# Nanobody contacts on a bacterial protein-tyrosine-phosphatase

## The covered surface

The binder covers a patch of the target where an exposed tryptophan loop meets arginine-rich helices, with a few acidic residues between them. The target is a protein-tyrosine-phosphatase from Pseudomonadota, a member of the enzyme class that removes phosphate from tyrosine side chains. The binder is a nanobody, a single antibody domain that makes contact through three loops (CDR1, CDR2 and CDR3) and parts of its framework.

Target sequence: MRVLFVCLGNICRSPTAEAVLRQRLQQAGLAERIEVDSAGTGDWHVGKAPDPRTQEAASRRGYDLSGLRGRQVSADDFSRFDLVLAMDGANLRDLQRMRPAQARGELDLYLRRYDLAVDEVPDPYYGGTEGFEQVLDLLEQASDALLIELKGRL

Starting binder sequence: QVQLVESGGGLVQAGGSLRLSCAASGRTFSVVAYGWFRQAPGKEREFVAAIIVSGGRTYYADSVKGRFTISRDNAKNTVYLQMNSLKPEDTAVYYCAALAFTLDSSGYLPLKSYWGQGTQVTVSS

Here is the predicted structure of the unmutated complex.
Amino acid sequence: MRVLFVCLGNICRSPTAEAVLRQRLQQAGLAERIEVDSAGTGDWHVGKAPDPRTQEAASRRGYDLSGLRGRQVSADDFSRFDLVLAMDGANLRDLQRMRPAQARGELDLYLRRYDLAVDEVPDPYYGGTEGFEQVLDLLEQASDALLIELKGRL
Amino acid sequence: QVQLVESGGGLVQAGGSLRLSCAASGRTFSVVAYGWFRQAPGKEREFVAAIIVSGGRTYYADSVKGRFTISRDNAKNTVYLQMNSLKPEDTAVYYCAALAFTLDSSGYLPLKSYWGQGTQVTVSS
């Protein structure tokens, strides 16, 4: 079972989603059975570490993003990953256009899939430090729901 | 193929303003995002600002937030960077960038980046 989180740049939202789920998988003893990764639709930040503000906020909650590096989604991702989860509607629309006709993985909008109060993970770049905390709150809630789904699919 | 041409660079005193323009042209393409990057001598190219075509969301580097504004003229395929309260630290070559769909030889439809040649901005103290 393989899960991929996707946003535009792969330096704020999607690496955070990856780290949050990875911690839940480790705590549940599932880290060797479920692979998690993240990627960006664009290539502007390939090879870059996550945004320092994102790293600081995540670190305060025990998530270490320092080893993660941005990468762009590839055609192979749509078949290698069983579940591809977009952070917002623009990410989803772009992924739908990129998706090969033969792809076998599911593609969905993360927060809407789990019926959170909002459908999209806000880009924290517009909000000061509190925007990064809001992103973490939402991703933690969605990750708890996703973990339940993943356990049921094993 | 997308072509991007920057204009509007120049020499300006600290505290001044400058407006950069980037004209996009080329054959049929679908642009997802436009951006501005800059590169000072001896430094890596760094992100400055971006605008997402669908919905018009904008993003800024912390170092320019509140001073710079990215905007787009939908009718002219032109993106702008309004630069206010300029500092000597803003001195750099400014590059316009685009992320656009293209079709590779395998039939995959990736987003590819396209870059202009750059325009020099120099802020004197």
């Amino acid at each position: 079972m393989r899960v991929l989180f996707v946003c535009l740049g792969n330096i704020c939202r999607s690496p955070t989603a990856e780290a949050v789920l990875r911690q839940r998988l480790q705590q549940a003893g599932l880290a060797e059975r479920i692979e998690v990764d993240s990627a960006g639709t664009g290539d502007w930040h390939v090879g870059k570490a996550p945004d320092p503000r994102t790293q600081e906020a995540a670190s305060r909650r025990g998530y270490d993003l320092s080893g993660l590096r941005g990468r762009q989604v590839s055609a192979d991702d749509f078949s290698r990953f069983d579940l591809v989860l977009a952070m917002d509607g623009a990410n989803l629309r772009d992924l739908q256009r990129m998706r090969p006709a033969q792809a076998r993985g599911e593609l969905d909008l993360y927060l809407r899939r789990y019926d959170l109060a909002v459908d999209e993970v806000p880009d924290p770049y517009y909000g000061g430090t509190e925007g990064f905390e809001q992103v973490l709150d939402l991703l933690e809630q969605a990750s708890d729901a996703l973990l339940i789904e993943l356990k049921g699919r094993l | 193929q997308v072509q991007l041409v920057e204009s509007g660079g120049g020499l300006v005193q600290a505290g001044g303003s400058l407006r950069l323009s980037c004209a996009a042209s080329g054959r049929t393409f679908s642009v997802v995002a436009y951006g501005w990057f800059r590169q000072a001598p001896g430094k890596e190219r760094e992100f400055v600002a971006a605008i997402i075509v669908s919905g018009g969301r904008t993003y800024y580097a912390d170092s320019v937030k509140g001073r710079f504004t990215i905007s787009r003229d939908n009718a002219k395929n032109t993106v702008y960077l309004q630069m206010n309260s300029l500092k000597p630290e803003d001195t750099a070559v400014y590059y316009c960038a685009a992320l656009a769909f293209t079709l590779d030889s395998s039939g995959y439809l990736p987003l590819k980046s396209y870059w202009g040649q750059g325009t020099q901005v120099t802020v004197s103290s």

Numbering runs sequentially along each chain. The structures and the effects on binding described here all came from a prediction model; they are plausible estimates, and nothing was measured.

In the starting model, target Trp44 was surrounded by binder Ala33, Phe37, Ala50, Ala97, Leu99 and Trp115. Binder Phe101 lay across target Asp94, Arg97 and Met98, while binder Tyr108 covered Ser74, Ala75 and Met98. At the framework edge, binder Asp62 formed a salt bridge with target Arg53. Each variant below was compared with the reference, meaning the best design up to that point.

## CDR2 beside Leu8 and Asp94

The first variant carried I52R. Ile52, in CDR2, had rested against target Leu8. The mutation was predicted to be beneficial, by a plain margin, and the variant became the reference. Arg52 formed a salt bridge with target Asp94, and opposite charges probably account for the gain, even though Ser30, Val32 and Ala33 lost contacts in CDR1.

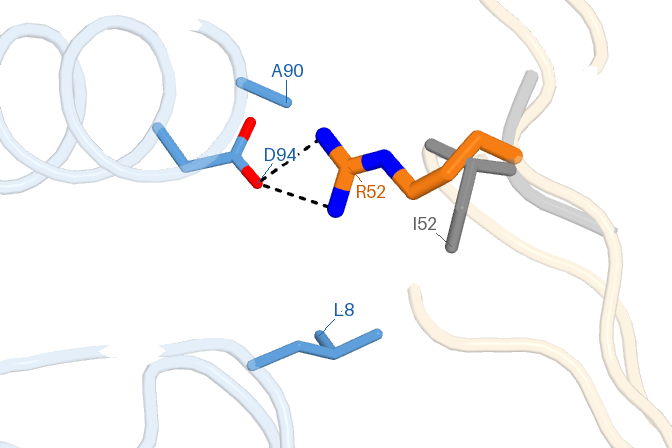
Close-up of I52R, with the old side chain in gray, the new one in orange and target residues Leu8, Ala90 and Asp94 in blue. In every panel, a dashed line is a polar contact in that particular model; a bond that most other predictions lack is treated as absent in the text.

## CDR1 and CDR3 between Trp44 and Met98

The next variant combined A33T + G35W + Y108L. Ala33 and Gly35, both in CDR1, only grazed target Trp44, whereas Tyr108 in CDR3 covered Ser74, Ala75, Met98 and Pro100. Together the mutations were predicted to be strongly deleterious, and the reference stayed. The model could not place this binder reliably, so no new contacts can be read. Bulk added near Trp44 is one possible cause, but the three changes cannot be separated.

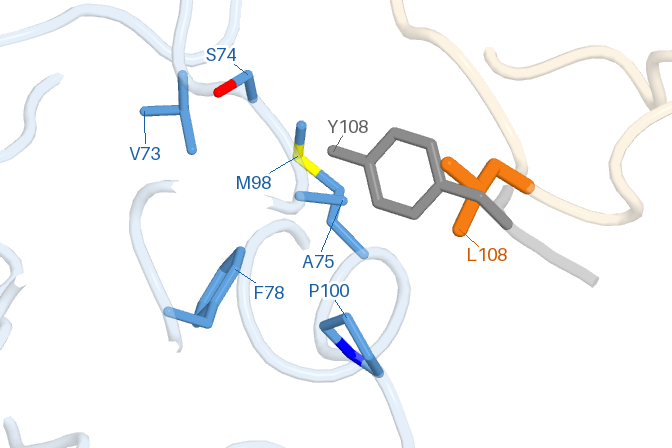
Close-up of Y108L with target residues Val73, Ser74, Ala75, Phe78, Met98 and Pro100.

F101Y + L111V changed two CDR3 residues. Phe101 lay on target Asp94, Arg97 and Met98; Leu111 touched Thr41 and Met98, and its backbone hydrogen-bonded to Gln72. The pair was predicted to be harmful, plainly though not drastically, and was not kept. Tyr101 gained a hydrogen bond to Asp94, and Val111 kept its backbone bond and Met98 but lost Thr41. With new hydrogen bonds appearing, the contacts do not explain the decline.

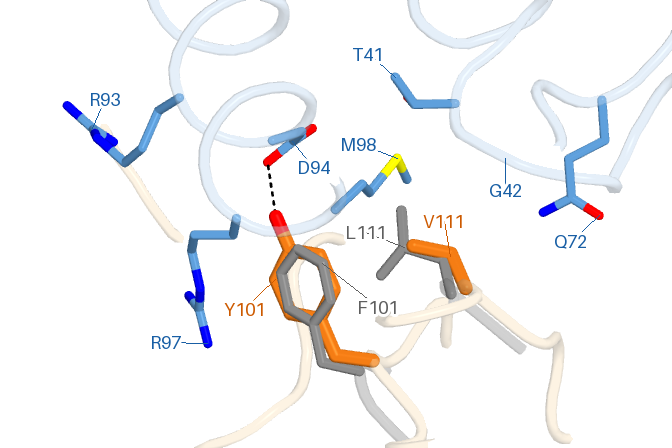
Close-up of F101Y and L111V with target residues Thr41, Gly42, Gln72, Arg93, Asp94, Arg97 and Met98.

F101Y returned in another variant, this time beside Y108F. The reference still had Phe101 on Asp94, Arg97 and Met98, and Tyr108 on its patch from Ser74 to Pro100. This combination, too, was predicted to be deleterious by a plain margin, leaving the reference in place. Phe108 kept the old packing and added Phe78, but Tyr101 now touched only Arg97. The reduced contact at position 101 may have contributed, although neither mutation was tested alone.

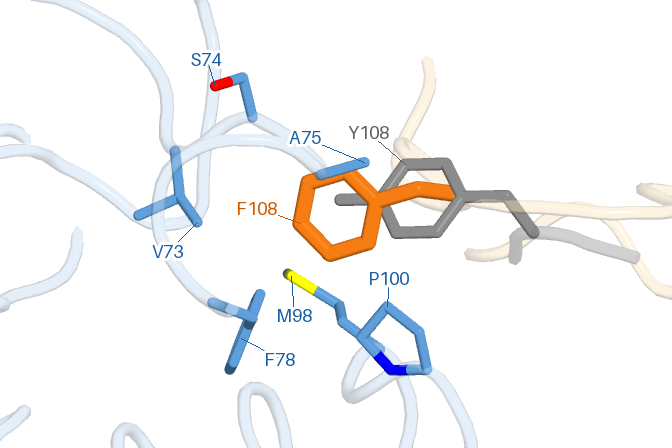
Close-up of Y108F with target residues Val73, Ser74, Ala75, Phe78, Met98 and Pro100.

G35R + Y108S + L111V came next. Gly35 grazed Trp44, Tyr108 covered the Ser74 to Pro100 patch, and Leu111 held Thr41, Met98 and, through its backbone, Gln72. The predicted effect was harmful by a large margin, so none of the three was carried forward. The model again gave no trustworthy placement. Arginine is far larger than glycine and serine far smaller than tyrosine, so either could plausibly have disturbed the fit.

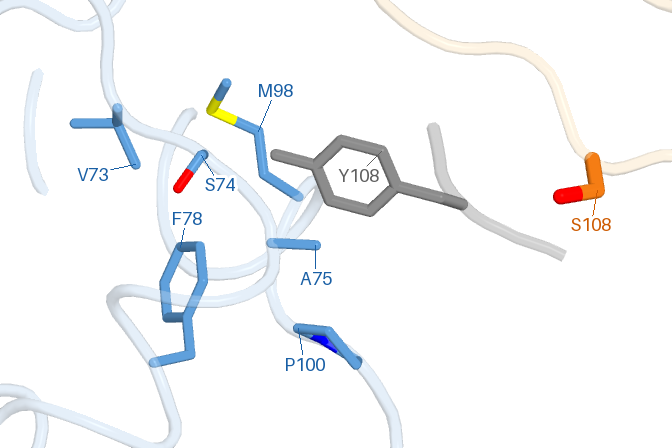
Close-up of Y108S, with the variant laid onto the earlier design's pose and target residues Val73, Ser74, Ala75, Phe78, Met98 and Pro100 drawn.

A98L + F101L + L109F altered CDR3 alone. Ala98 brushed Trp44, Phe101 covered Asp94, Arg97 and Met98, and Leu109 made slight contact with Arg97 and Met98. The variant was predicted to be plainly deleterious and was dropped. Phe109 gained a backbone hydrogen bond with Met98 and packed against it, while Leu101 lost Asp94. Replacing the aromatic ring at 101 with a smaller side chain may have cost useful coverage, but the three mutations remain entangled.

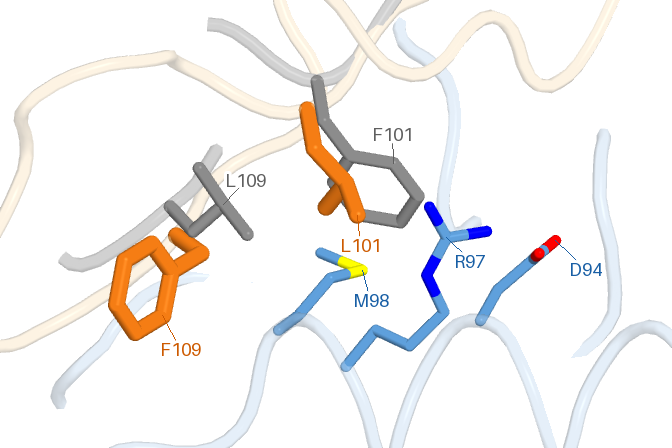
Close-up of F101L and L109F with target residues Asp94, Arg97 and Met98.

In G35I + L99I + Y108M, the first residue grazed Trp44, Leu99 in CDR3 lay on Gly42 and Trp44, and Tyr108 again covered Ser74, Ala75, Met98 and Pro100. A large harmful effect was predicted, and the reference did not change. No dependable placement emerged. The branched side chain of isoleucine at 35 may have crowded the space that glycine leaves free, but the other two mutations could equally be involved.

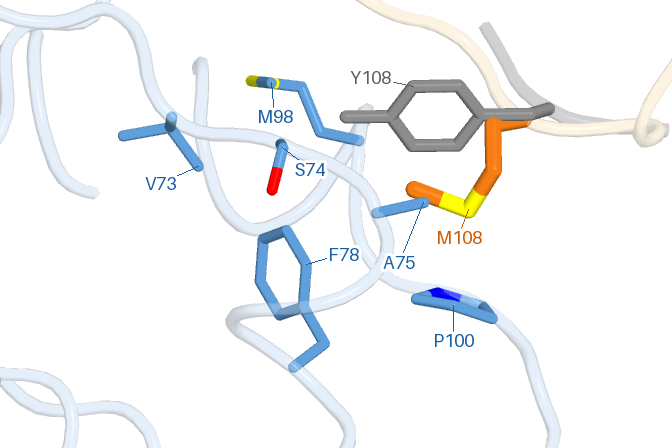
Close-up of Y108M with target residues Val73, Ser74, Ala75, Phe78, Met98 and Pro100.

## CDR2 and CDR1, from Asp94 to Trp44

R52N tested the CDR2 position by itself. Arg52 held target Asp94 through a salt bridge. The mutation was predicted to be strongly harmful, so arginine stayed in the reference. The model no longer placed the binder with confidence. Asparagine is shorter and uncharged, so it could not replace the salt bridge, which is the likeliest reason.

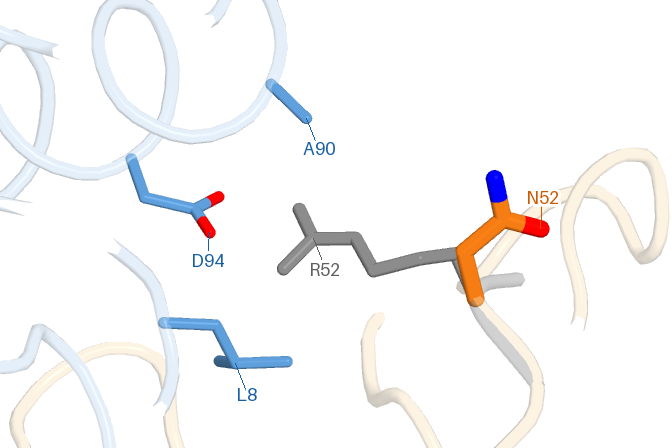
Close-up of R52N, with the variant laid onto the earlier design's pose and target residues Leu8, Ala90 and Asp94 drawn.

G35L was also a single mutation, at the CDR1 glycine that grazed Trp44. It was predicted to be deleterious, to a plain degree, and glycine was retained. Leu35 did pack against Trp44, but Ala50, Ala97 and Trp115 all lost their contacts with that same residue. The larger side chain probably displaced neighbors that had shared the tryptophan.

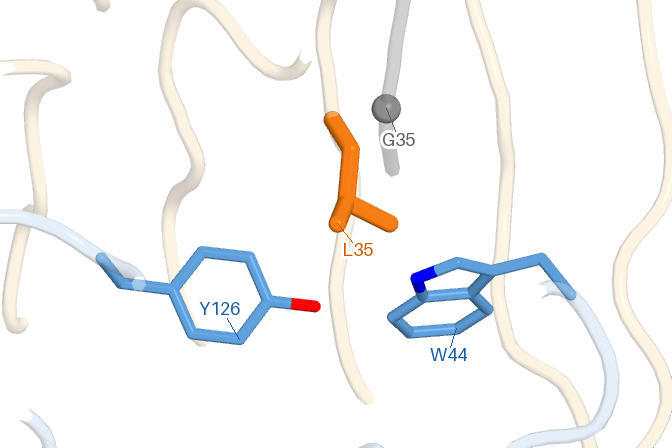
Close-up of G35L with target residues Trp44 and Tyr126.

## CDR3 along Arg97 and Pro100

L109D + L111I changed two leucines. Leu109 made only slight contact with Arg97 and Met98, while Leu111 touched Thr41 and Met98 and hydrogen-bonded to Gln72 through its backbone. The pair was predicted to be plainly beneficial and became the new reference. Asp109 formed a salt bridge with Arg97; Ile111 kept the Gln72 bond and Met98, gaining Asp94 but losing Thr41. The new charge pair is a reasonable explanation, though the mutations were never separated.

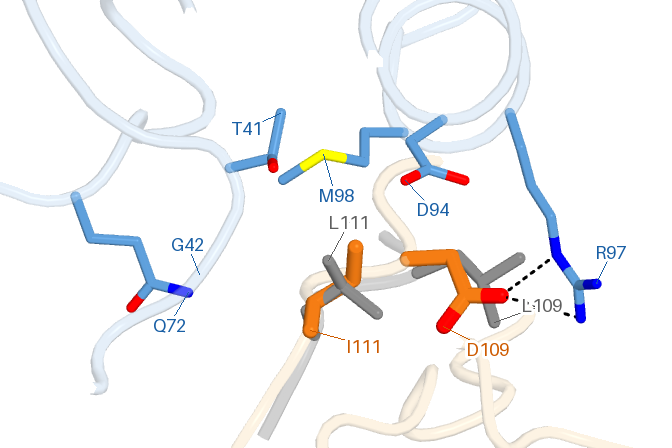
Close-up of L111I and L109D with target residues Thr41, Gly42, Gln72, Asp94, Arg97 and Met98.

Y108L was then tried alone. In this reference the side chain of Tyr108 hydrogen-bonded to the backbone of Val73 and packed against Ser74, Ala75, Phe78, Met98 and Pro100. The mutation was predicted to be deleterious by a large margin, so tyrosine stayed. Leu108 touched only Ala75 and Pro100. It probably gave up both the ring's coverage and the hydrogen bond without supplying a polar contact in return.

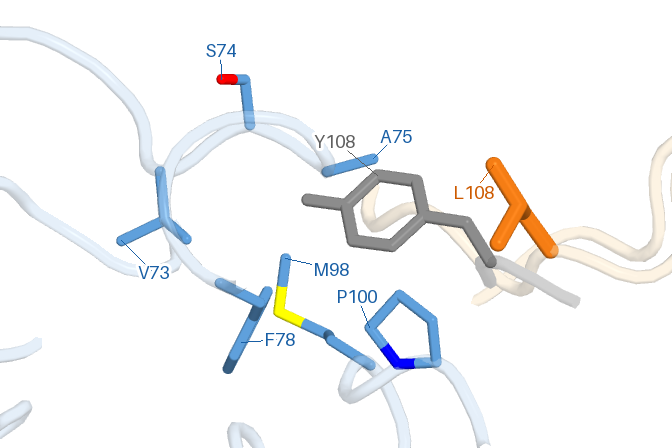
Close-up of Y108L with target residues Val73, Ser74, Ala75, Phe78, Met98 and Pro100.

## CDR1 with CDR2 and the far side of CDR3

Y34F removed a single hydroxyl from a CDR1 residue that just brushed Trp44. The mutation was predicted to be neutral, and the reference was left as it was. Phe34 brushed Trp44 in the same way, which suggests that the hydroxyl had little to do at the interface.

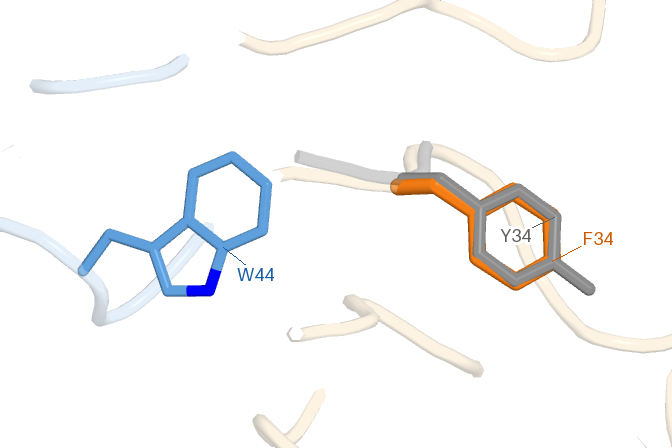
Close-up of Y34F with target residue Trp44.

V32A + Y59D + Y108E spread across all three loops. Val32 only skimmed Asp94, Tyr59 in CDR2 packed against Asp123, and Tyr108 held its patch from Val73 to Pro100. The combination was predicted to be harmful by a large margin and was rejected. Asp59 now sat near Asp123, and Glu108 had no lasting contact with the target. Repulsion between the two aspartates may have contributed, as may the loss at 108.

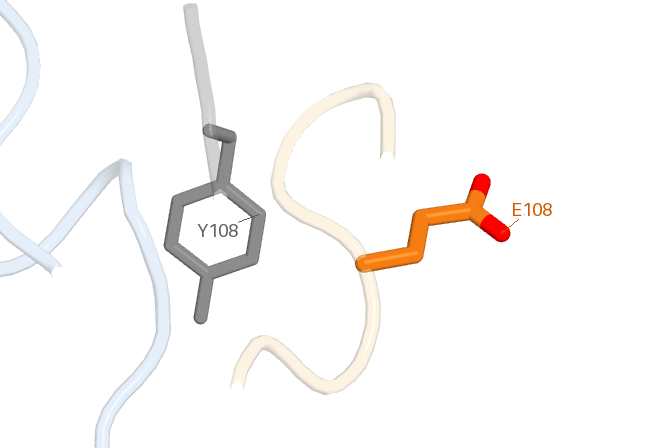
Close-up of Y108E, with the old binder laid onto the new pose; no target residue is close enough to be drawn.

Y34F + R57G + Y108N revisited two of these positions. Tyr34 brushed Trp44, Arg57 in CDR2 had no stable partner, and Tyr108 made its hydrogen bond to Val73 and its broad packing. The prediction was neutral overall, and the reference was not replaced. Asn108 packed only against Pro100, while Arg52 switched its salt bridge from Asp94 to Asp88. That new pairing may have helped to offset the lost packing.

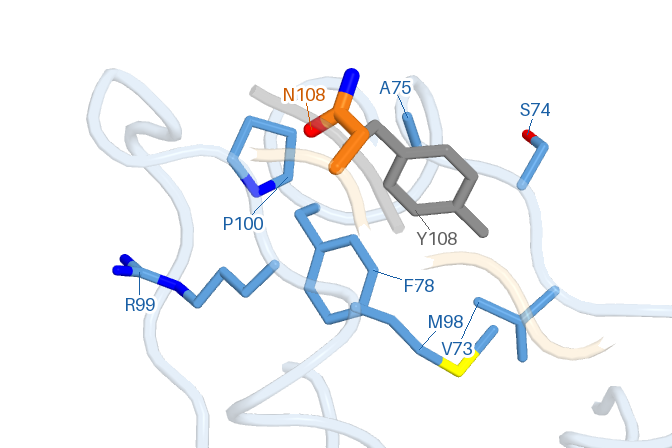
Close-up of Y108N with target residues Val73, Ser74, Ala75, Phe78, Met98, Arg99 and Pro100.

F29S + R57G + Y108N kept two of those mutations but paired them with a different CDR1 change. Neither Phe29 nor Arg57 had a stable target contact; Tyr108 had the same role as before. This variant was predicted to be strongly beneficial, and all three mutations entered the reference. Asn108 packed against Pro100 and formed backbone hydrogen bonds with Arg97 and Arg99, and Arg52 again paired with Asp88. Those bonds may have helped, but Ser29 touched nothing, so the contacts do not show what it contributed.

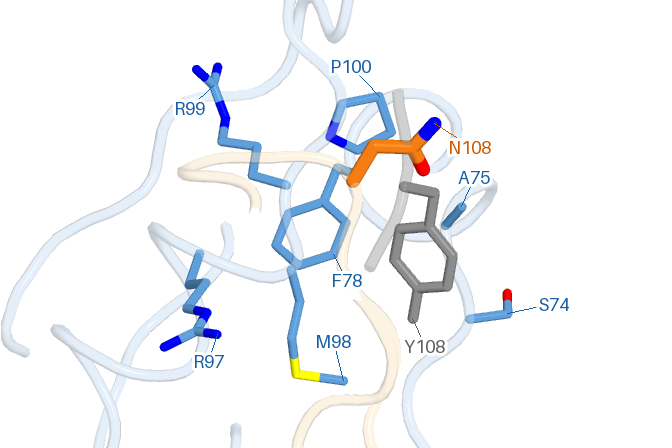
Close-up of Y108N with target residues Ser74, Ala75, Phe78, Arg97, Met98, Arg99 and Pro100.

## The middle of CDR3 and the Trp44 side

F101Q isolated the residue lying on Asp94, Arg97 and Met98. It was predicted to be strongly deleterious, and phenylalanine was kept. The side chain of Gln101 hydrogen-bonded to the backbone of Asp94 and to Arg97, but its packing was limited to Arg97. The likely cause is the loss of a broad aromatic surface, which the added hydrogen bonds did not make up for.

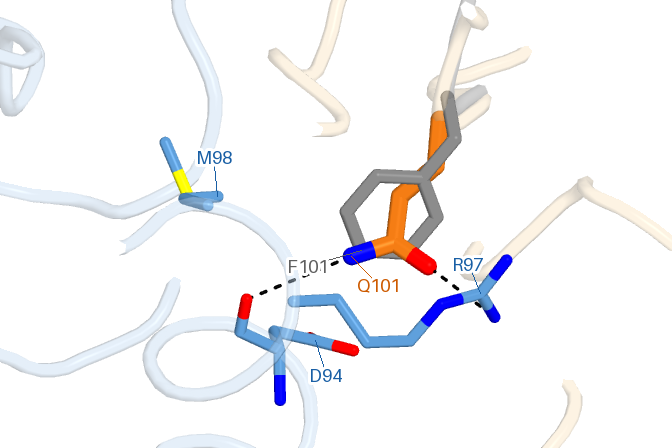
Close-up of F101Q with target residues Asp94, Arg97 and Met98.

F101R + N108Y put a positive charge at 101 and restored tyrosine at 108, where Asn108 had packed on Pro100 and bonded through its backbone to Arg97 and Arg99. Phe101 still covered Asp94, Arg97 and Met98. The pair was predicted to be harmful by a large margin and was discarded. Arg101 formed a salt bridge with Asp94 but sat near Arg97, and Asp109 lost its own salt bridge to Arg97. Like charges crowded together are a plausible cause, though Tyr108 may also have played a part.

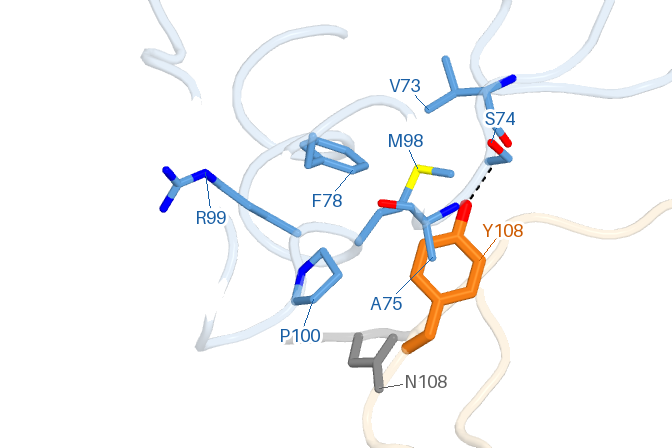
Close-up of N108Y with target residues Val73, Ser74, Ala75, Phe78, Met98, Arg99 and Pro100.

A33L + S106L enlarged one residue in CDR1 and one in CDR3. Ala33 packed against Trp44, and Ser106 touched Gln96 and Arg97 only lightly. The variant was predicted to be strongly deleterious, leaving the reference unchanged. Leu33 still met Trp44, but Leu106 had no stable contact, and Ser54 lost its hydrogen bond to Arg93. Extra bulk beside Trp44 may have shifted the binder, although the two mutations were not separated.

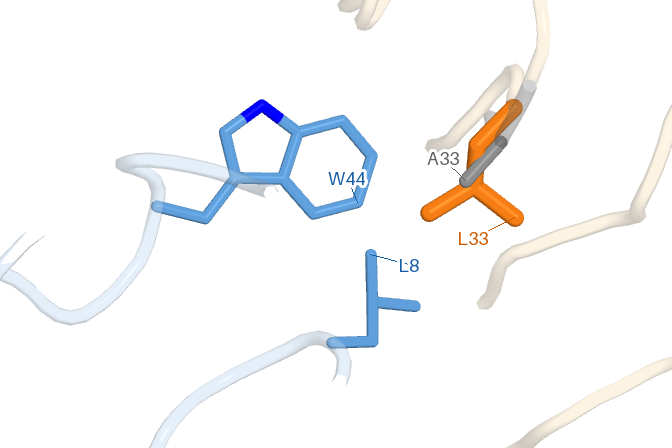
Close-up of A33L with target residues Leu8 and Trp44.

## The resulting complex

The best design overall was the variant that added F29S + R57G + Y108N to the earlier I52R and L109D + L111I. It was predicted to be far better than the starting binder, and the model placed it with confidence.

Final binder sequence: QVQLVESGGGLVQAGGSLRLSCAASGRTSSVVAYGWFRQAPGKEREFVAAIRVSGGGTYYADSVKGRFTISRDNAKNTVYLQMNSLKPEDTAVYYCAALAFTLDSSGNDPIKSYWGQGTQVTVSS

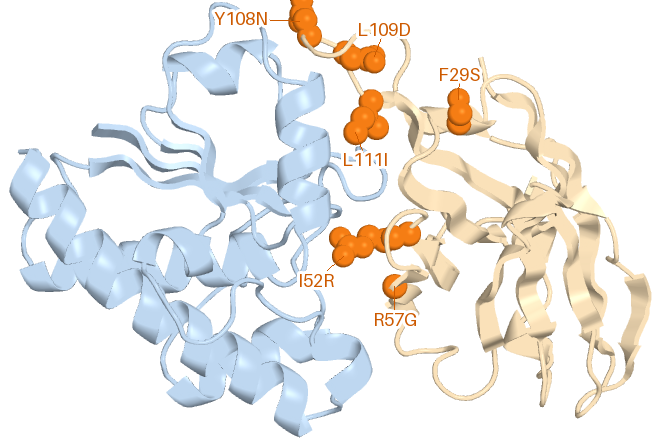
The whole final complex, with the target in pale blue, the binder in pale orange and the side chains that differ from the start as orange spheres.

## What this target wants from a binder

The predictions favored small binder residues around target Trp44. Alanine at 33, 50 and 97 and glycine at 35 let several side chains share the tryptophan. Leucine at 35 was harmful by itself, and every combination that enlarged 33 or 35 also fared badly, though those cases are less certain.

Position 101 favored phenylalanine, lying across Asp94, Arg97 and Met98. Glutamine failed there alone, and tyrosine, leucine and arginine appeared only in combinations that lost ground. Hydrogen bonds or a salt bridge at this position did not make up for the missing ring.

Charge mattered at the edges of the patch. Position 52 favored arginine, which could pair with Asp94 or Asp88; asparagine was a poor substitute. Near Arg97, an acidic residue such as Asp109 looked suitable, although its gain arrived together with L111I. Adding positive charge near Arg97, or negative charge near Asp123, looked unwise, with the doubt that both were seen only in combinations.

Position 108 depended on its surroundings. Tyrosine served the earlier references, asparagine belonged to the best design, and leucine alone was clearly unfavorable. Asparagine was never tested by itself, and with Y34F in place of F29S the same R57G + Y108N pair was merely neutral. The benefit of F29S is therefore suggestive but unexplained by any contact, and a future design would do well to test it alone.